Mutating a minibinder against a Sphingomonas RimI-like acetylase

The target, a ribosomal protein S18 acetylase RimI-like enzyme: MTYPPTALRPAVGDDRPALIDLLRRSWLRTWAPALPFDTVRVFVEQDPVTAYVSTHWAEFMVAARAGSIVGVLHVVGDCILSIEVDPRALRSGIGTDLLAHAEQQVGQSHGSARLEVRVFNRDALAFYRHHGWTEAERYTAMECGSPVETIALVKALDRRPTGFDAPSR

The starting binder, 71 residues long: MFENWTAEEILELLKKIFERYKKAAKKKGKKKKKKKKGNVFSKKDQKIYNAALDQYEKNPEARKAFYAALA

Folding the sequences together gives this model.
Amino acid sequence: MTYPPTALRPAVGDDRPALIDLLRRSWLRTWAPALPFDTVRVFVEQDPVTAYVSTHWAEFMVAARAGSIVGVLHVVGDCILSIEVDPRALRSGIGTDLLAHAEQQVGQSHGSARLEVRVFNRDALAFYRHHGWTEAERYTAMECGSPVETIALVKALDRRPTGFDAPSR
Amino acid sequence: MFENWTAEEILELLKKIFERYKKAAKKKGKKKKKKKKGNVFSKKDQKIYNAALDQYEKNPEARKAFYAALA
């Protein structure tokens, strides 16, 4: 069994249309079935993915396979803001590769990493728990106008901060 | 399965599904306090929804029609 190798690289501006398509596809296939229909209408009408990608694309790493983007990672500071794998490319280890990259990136400057998962996303919760992430807190967040229970997960990293532990802001 | 349906036919079916669920959501008035996990698609409707997403993923015109079905 063989399939094309996957490469991780920084995003470039020309990636934006593919990134928007991937993130919309992921939301519509994975999140929408667990949300109220009116929430899905708001997502489609407001198109928050385009604003997010347009604003932040230069901060992304992408997973590419045979020239196609199949995953995306967004890390800022100690926070993994997004890990998404194209639903058509699931079960291929891309999520594990992206998570490993994120942990290495955060660990260069921080002793722990954090991320959020919506409670209804049981596959994501199982995935992070399998990789050693543990729950730190729960709270209600808003998703396209609807309240959604959200879990903050944390993981202690092996690498020590290299500079100092003076707080950023 | 709807293997030989055109993208337009699939998206027209999606429009009917969304209209039905949109009307059901509006009828939740004060007496109908739905505590279910939203209006989950039936298995038949889920298959049509997934087929429409496959069309959405293939071309920009299908994407436009997908969004129009929600309006």
């Amino acid at each position: 069994m063989t399939y094309p190798p996957t490469a991780l690289r920084p995003a470039v501006g020309d990636d934006r249309p593919a990134l928007i398509d991937l993130l919309r596809r992921s939301w519509l296939r994975t999140w929408a079935p667990a949300l109220p229909f009116d929430t899905v209408r708001v997502f489609v009408e407001q198109d928050p993915v385009t604003a997010y990608v347009s604003t932040h694309w230069a901060e992304f790493m992408v997973a590419a396979r045979a020239g196609s983007i199949v995953g995306v990672l967004h890390v800022v500071g100690d926070c993994i803001l997004s890990i998404e794998v194209d639903p058509r490319a699931l079960r291929s280890g891309i999520g594990t590769d992206l998570l490993a990259h994120a942990e290495q990136q955060v660990g260069q400057s921080h002793g722990s990493a954090r991320l959020e998962v919506r409670v209804f996303n049981r596959d994501a919760l199982a995935f992070y728990r399998h990789h050693g992430w543990t729950e730190a807190e729960r709270y209600t967040a808003m998703e396209c106008g609807s309240p959604v229970e959200t879990i903050a997960l944390v993981k202690a990293l092996d690498r020590r901060p290299t500079g100092f532990d003076a707080p950023s802001r | 399965m709807f293997e030989n349906w055109t993208a337009e036919e699939i998206l027209e079916l999606l429009k009917k599904i969304f209209e039905r669920y949109k009307k059901a959501a509006k009828k939740k008035g004060k007496k109908k306090k739905k505590k279910k996990k939203g209006n989950v698609f039936s298995k038949k409707d889920q298959k049509i929804y997934n087929a429409a997403l496959d069309q959405y993923e293939k071309n920009p015109e299908a994407r436009k029609a997908f969004y129009a079905a929600l309006a």

The site lay mainly along target residues 21 to 45. It comprised charged helical residues (D21, R24, R25, R29, R41, E45), a largely nonpolar stretch (L28, A32 to F37, V40, V44) and the loop from D86 to R88. All structures and outcomes here were computed, and none was measured. The starting binder, the first lead, had no reliably predicted placement on the target.

Round 1 tried K22->M + G38->P, in the binder's first helix and the following loop, where no contacts could yet be assigned. The result: no real change in predicted binding. The variant still lacked a settled position, and the start remained the current lead.

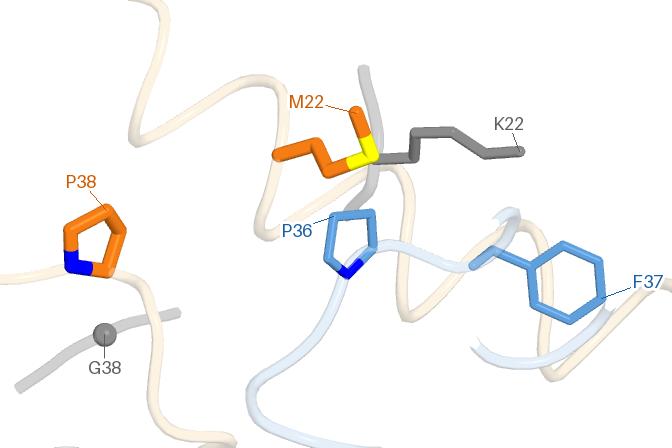
K22->M + G38->P near target P36 and F37, with the old binder laid onto the new pose; old side chains are gray, new ones orange and target residues blue. These views use one predicted model apiece and draw its polar contacts as dashes; only those that persist from model to model count as bonds in the text.

Round 2 made A71->L at the binder's C-terminus, likewise without known contacts. The effect on predicted binding was strongly positive. A defined complex appeared, in which L71 lay against target V44 and E45 and its backbone hydrogen-bonded to target R41. The longer nonpolar side chain probably reached surface that alanine could not, anchoring the tail. This became the current lead.

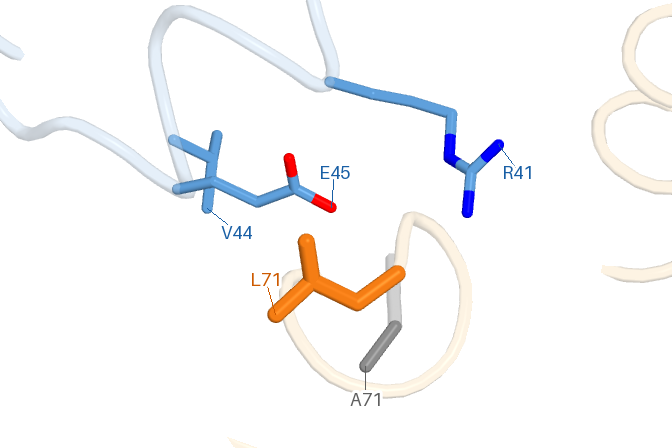
A71->L beside target R41, V44 and E45.

Round 3 paired V40->I + Y56->R. Binder V40, in the loop, had touched target A34 and L35, while Y56 in helix 2 rested on target R25 and L28. With both made, the binder was expected to bind far worse. Its placement became uncertain. Arginine beside target R25 may have traded ring packing for repulsion, but the two mutations were not separated.

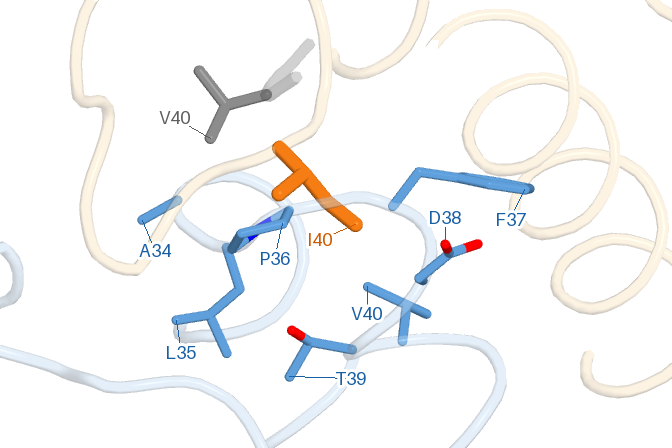
V40->I near target A34 to V40, with the variant laid onto the earlier design's pose.

Round 4 combined F41->L + E57->R. Loop residue F41 had contacted target F37, and E57 in helix 2 had touched target R25 and formed a salt bridge with target R29. The prediction: a much worse binder. No dependable complex remained. Reversing a charge among the target's arginines was a plausible cause, though the loop had changed too.

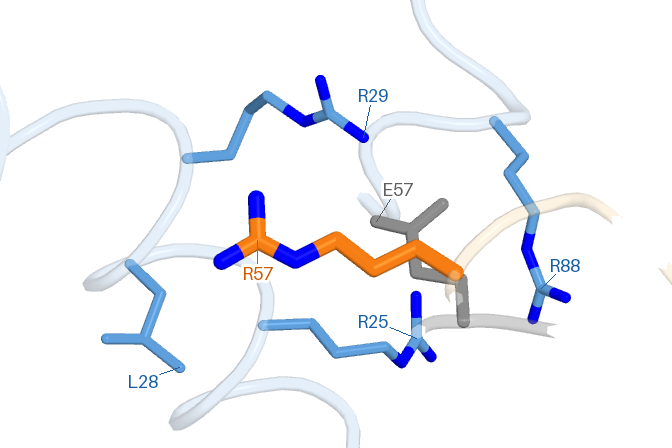
E57->R near target R25, L28, R29 and R88, with the variant laid onto the earlier design's pose.

Round 5 made Y49->M + L53->D in helix 2. Y49 had hydrogen-bonded to the backbone of target L28 and touched target L28 and P33; L53 had covered target L28 and R29. The effect on computed binding was sharply negative, and the binder lost its defined position. Methionine lacks the hydroxyl, and aspartate put a charge against a leucine, so either could have been responsible.

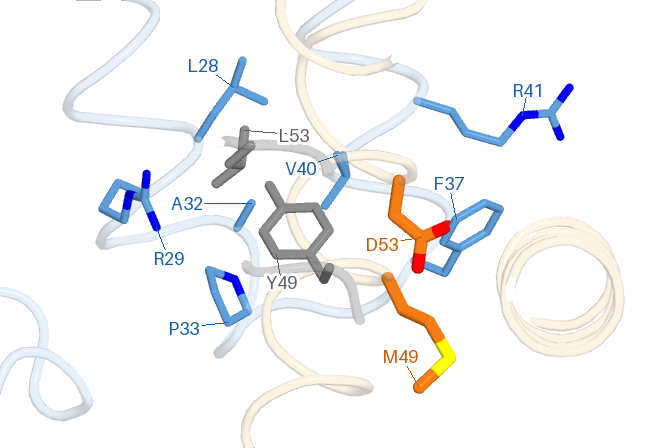
Y49->M + L53->D near target L28, R29, A32 and P33, with the variant laid onto the earlier design's pose.

Round 6 tried L53->F, again replacing the leucine over target L28 and R29. With this mutation, the binder was predicted to bind about equally well. The ring also reached target R25, and binder N50 gained a hydrogen bond to target R29. However, binder E57 lost its salt bridge to R29, and binder L70 left target R41 and V44. Gains and losses apparently cancelled, and the current lead stayed.

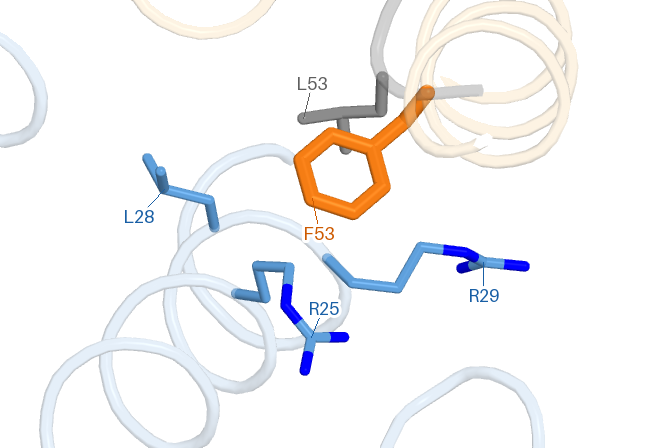
L53->F beside target R25, L28 and R29.

Round 7 tested Y49->V alone, removing the tyrosine that met target L28 and P33. The outcome: a far worse binder by prediction. The complex was no longer well defined. Valine was probably too short to fill the space, and its side chain could not form the hydrogen bond.

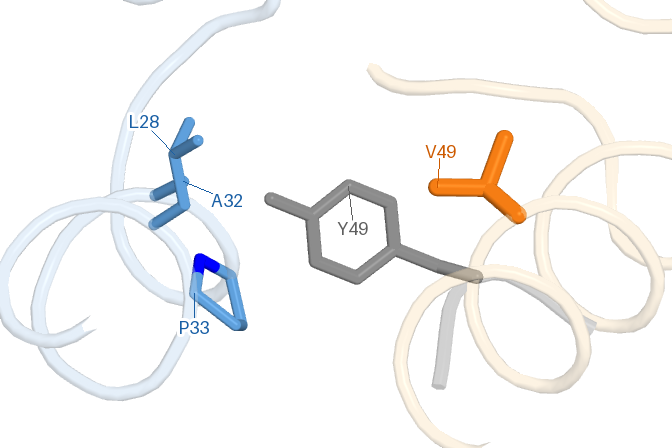
Y49->V near target L28, A32 and P33.

Round 8 made Y49->I + Y56->L, replacing two helix 2 tyrosines that both touched target L28, with P33 and R25 as their other respective partners. The effect on modelled binding was heavily negative. No trustworthy placement emerged, suggesting that aliphatic side chains could not stand in for at least one of these rings.

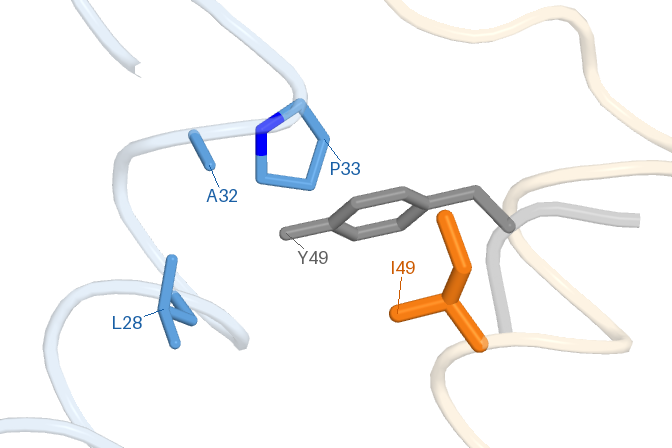
Y49->I near target L28, A32 and P33.

Round 9 paired F41->L + L71->F. Binder F41 had touched target F37, and L71 had held the tail against target R41, V44 and E45. Carrying both, the binder was expected to bind much worse. Its position again became unreliable. A rigid ring may have fitted the terminal spot poorly, although this pair could not establish that.

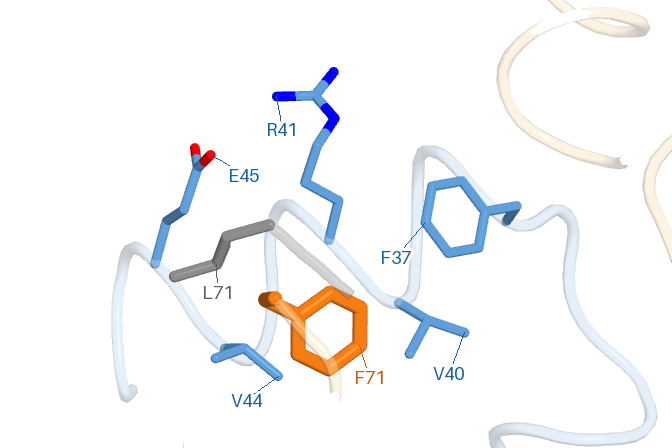
L71->F near target F37, V40, R41, V44 and E45.

Round 10 combined N39->L + F41->L in the binder loop. N39 had made a backbone-to-backbone hydrogen bond with target F37, and F41 had leaned on that residue. The prediction: a better binder. L39 kept the hydrogen bond, while L41 only grazed target P33. These contacts did not explain the gain, and neither mutation could be credited alone. Still, L41 was tolerated here, which pointed toward E57->R and L71->F as the likelier problems in rounds 4 and 9. This became the current lead.

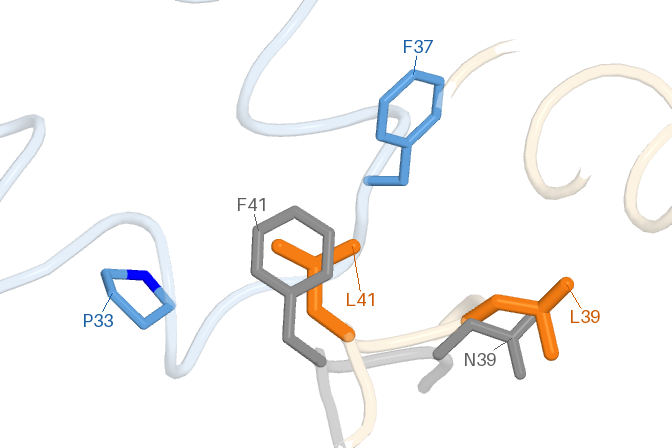
N39->L + F41->L beside target P33 and F37.

Round 11 made A25->H in helix 1, where the alanine had just brushed target D38. The effect on predicted binding was strongly negative. The binder no longer had a clear position, perhaps because histidine was too bulky for the gap.

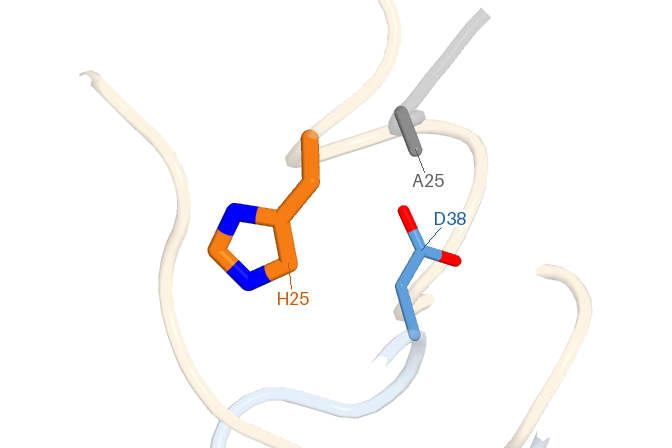
A25->H near target D38, with the variant laid onto the earlier design's pose.

Round 12 tried V40->I + L53->F. In the current lead, V40 lay on target A34, L35 and P36, and L53 on target L28 and R29. With both made, the binder was predicted to bind better. I40 kept the same partners and F53 added target R25. Binder A25 and L39 now packed against target F37, and Y49 against target A32, while L70 left target F37 and V40 and N50 lost a hydrogen bond to target R29. The larger side chains seemed to have reseated the binder, and this became the current lead. Tolerance of I40 also cast suspicion on Y56->R in round 3.

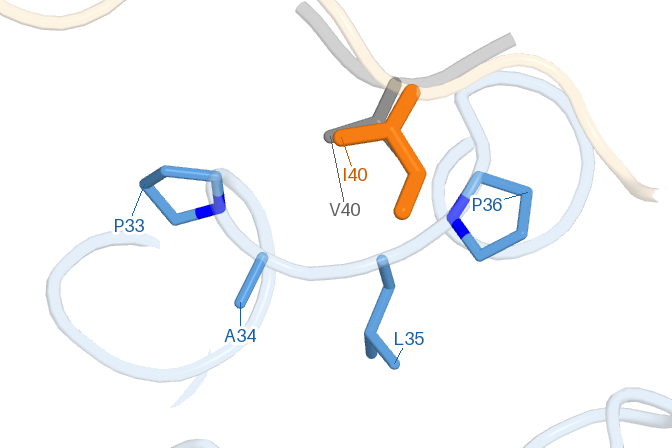
V40->I beside target P33, A34, L35 and P36.

Round 13 made the reversion F53->L, removing the ring from target R25, L28 and R29. The result: a worse binder in the prediction. Leucine no longer reached R25, and the new contacts of binder A25, L39 and Y49 disappeared as L70 returned to target F37 and V40. Phenylalanine therefore contributed here despite being neutral in round 6, so its value probably depended on the intervening loop mutations.

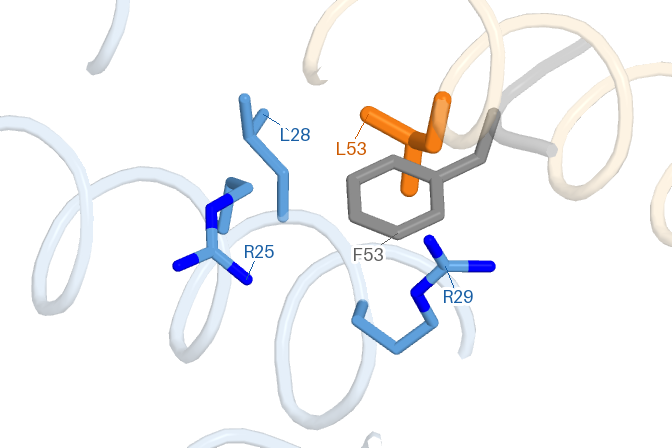
F53->L beside target R25, L28 and R29.

Round 14 tested Y49->W. The tyrosine had hydrogen-bonded to the backbone of target L28 and touched target A32 and P33. The effect on computed binding was steeply negative. Tryptophan kept those interactions and added packing on target L28 and V40, but binder A25 and L39 lost target F37, and binder F66 lost target L28. The larger ring probably displaced its neighbours. Together with the smaller replacements, this suggested a spot closely matched to tyrosine.

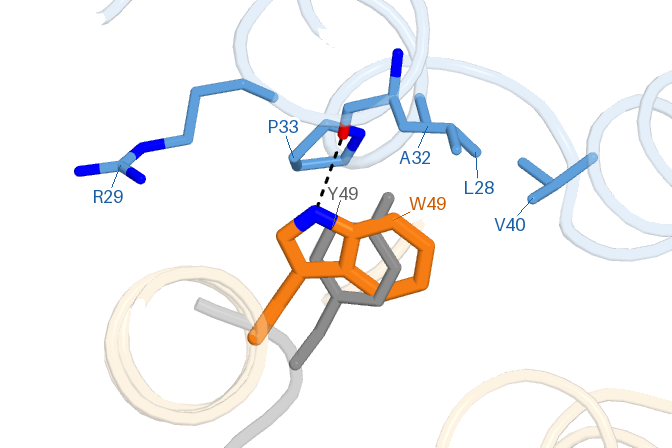
Y49->W beside target L28, R29, A32, P33 and V40.

Round 15 paired K36->E + Q46->K. Loop residue K36 had no persistent target partner, while Q46 in helix 2 touched target P33 and hydrogen-bonded to its backbone. With these mutations, the binder was expected to bind about equally well. E36 also stayed clear of the target, K46 only skimmed P33, and binder I40 lost target A34. The glutamine's hydrogen bond appeared dispensable, at least in this pairing. The current lead was kept.

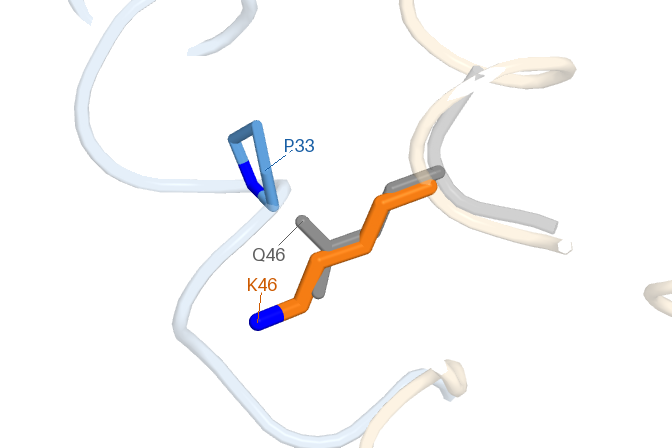
Q46->K beside target P33.

Round 16 made Y67->E in helix 3, where the tyrosine had rested on target V44. The prediction: a much worse binder. Glutamate formed a salt bridge with target R24 but gave up V44. Binder A25 and L39 also lost target F37, and Y49 lost target A32, although L70 gained contacts. The new charge pair apparently could not repay the lost nonpolar packing.

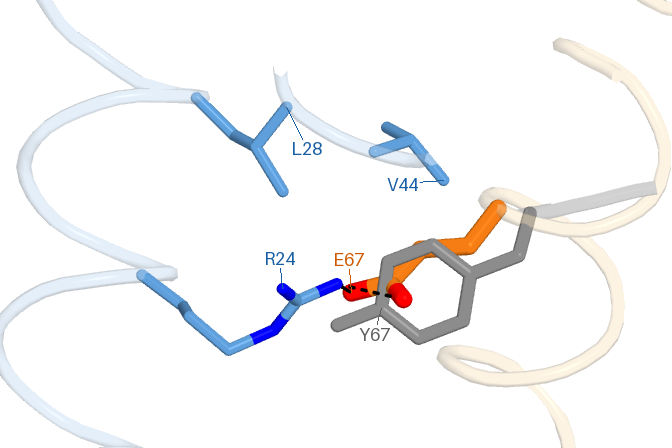
Y67->E near target R24, L28 and V44.

The best design was the round 12 lead, carrying N39->L + V40->I + F41->L + L53->F + A71->L. It had a confidently modelled interface and was predicted to bind far better than the start.

Its sequence: MFENWTAEEILELLKKIFERYKKAAKKKGKKKKKKKKGLILSKKDQKIYNAAFDQYEKNPEARKAFYAALL

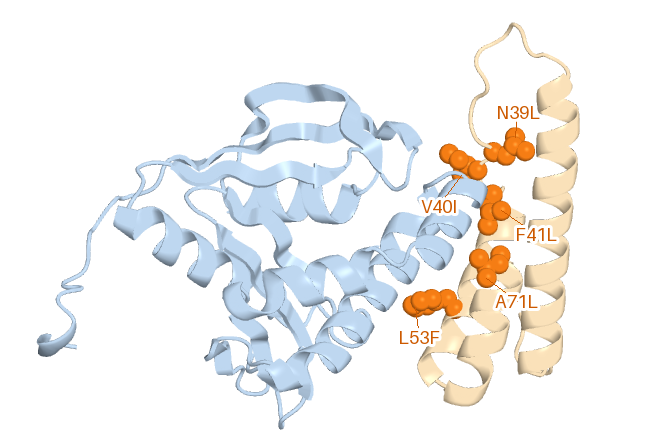
The whole final complex, with the target pale blue, the binder pale orange and side chains that differ from the start as orange spheres.

For this target, the predictions favored well-fitted nonpolar and aromatic side chains. The clearest preferences were binder L71 against target V44 and E45, and Y49 hydrogen-bonded to the backbone of target L28. F53 across target R25, L28 and R29 helped in the presence of binder L39, I40 and L41, and Y67 was worth keeping on target V44. Target F37 was surrounded by binder F18, Y21, K22, a small A25 and L39, while binder I40 covered target A34 to P36. Binder Y56 lay on target R25 and L28, and acidic D54 and E57 met the target's arginines, though none of these three was tested alone.

The predictions argued against smaller or larger replacements for binder Y49, histidine at 25 and trading the ring at 67 for a salt bridge. Less certainly, they disfavored arginine at 56 or 57, aspartate at 53 and phenylalanine at 71. An added contact was a poor bargain when it came with weakened packing around target F37.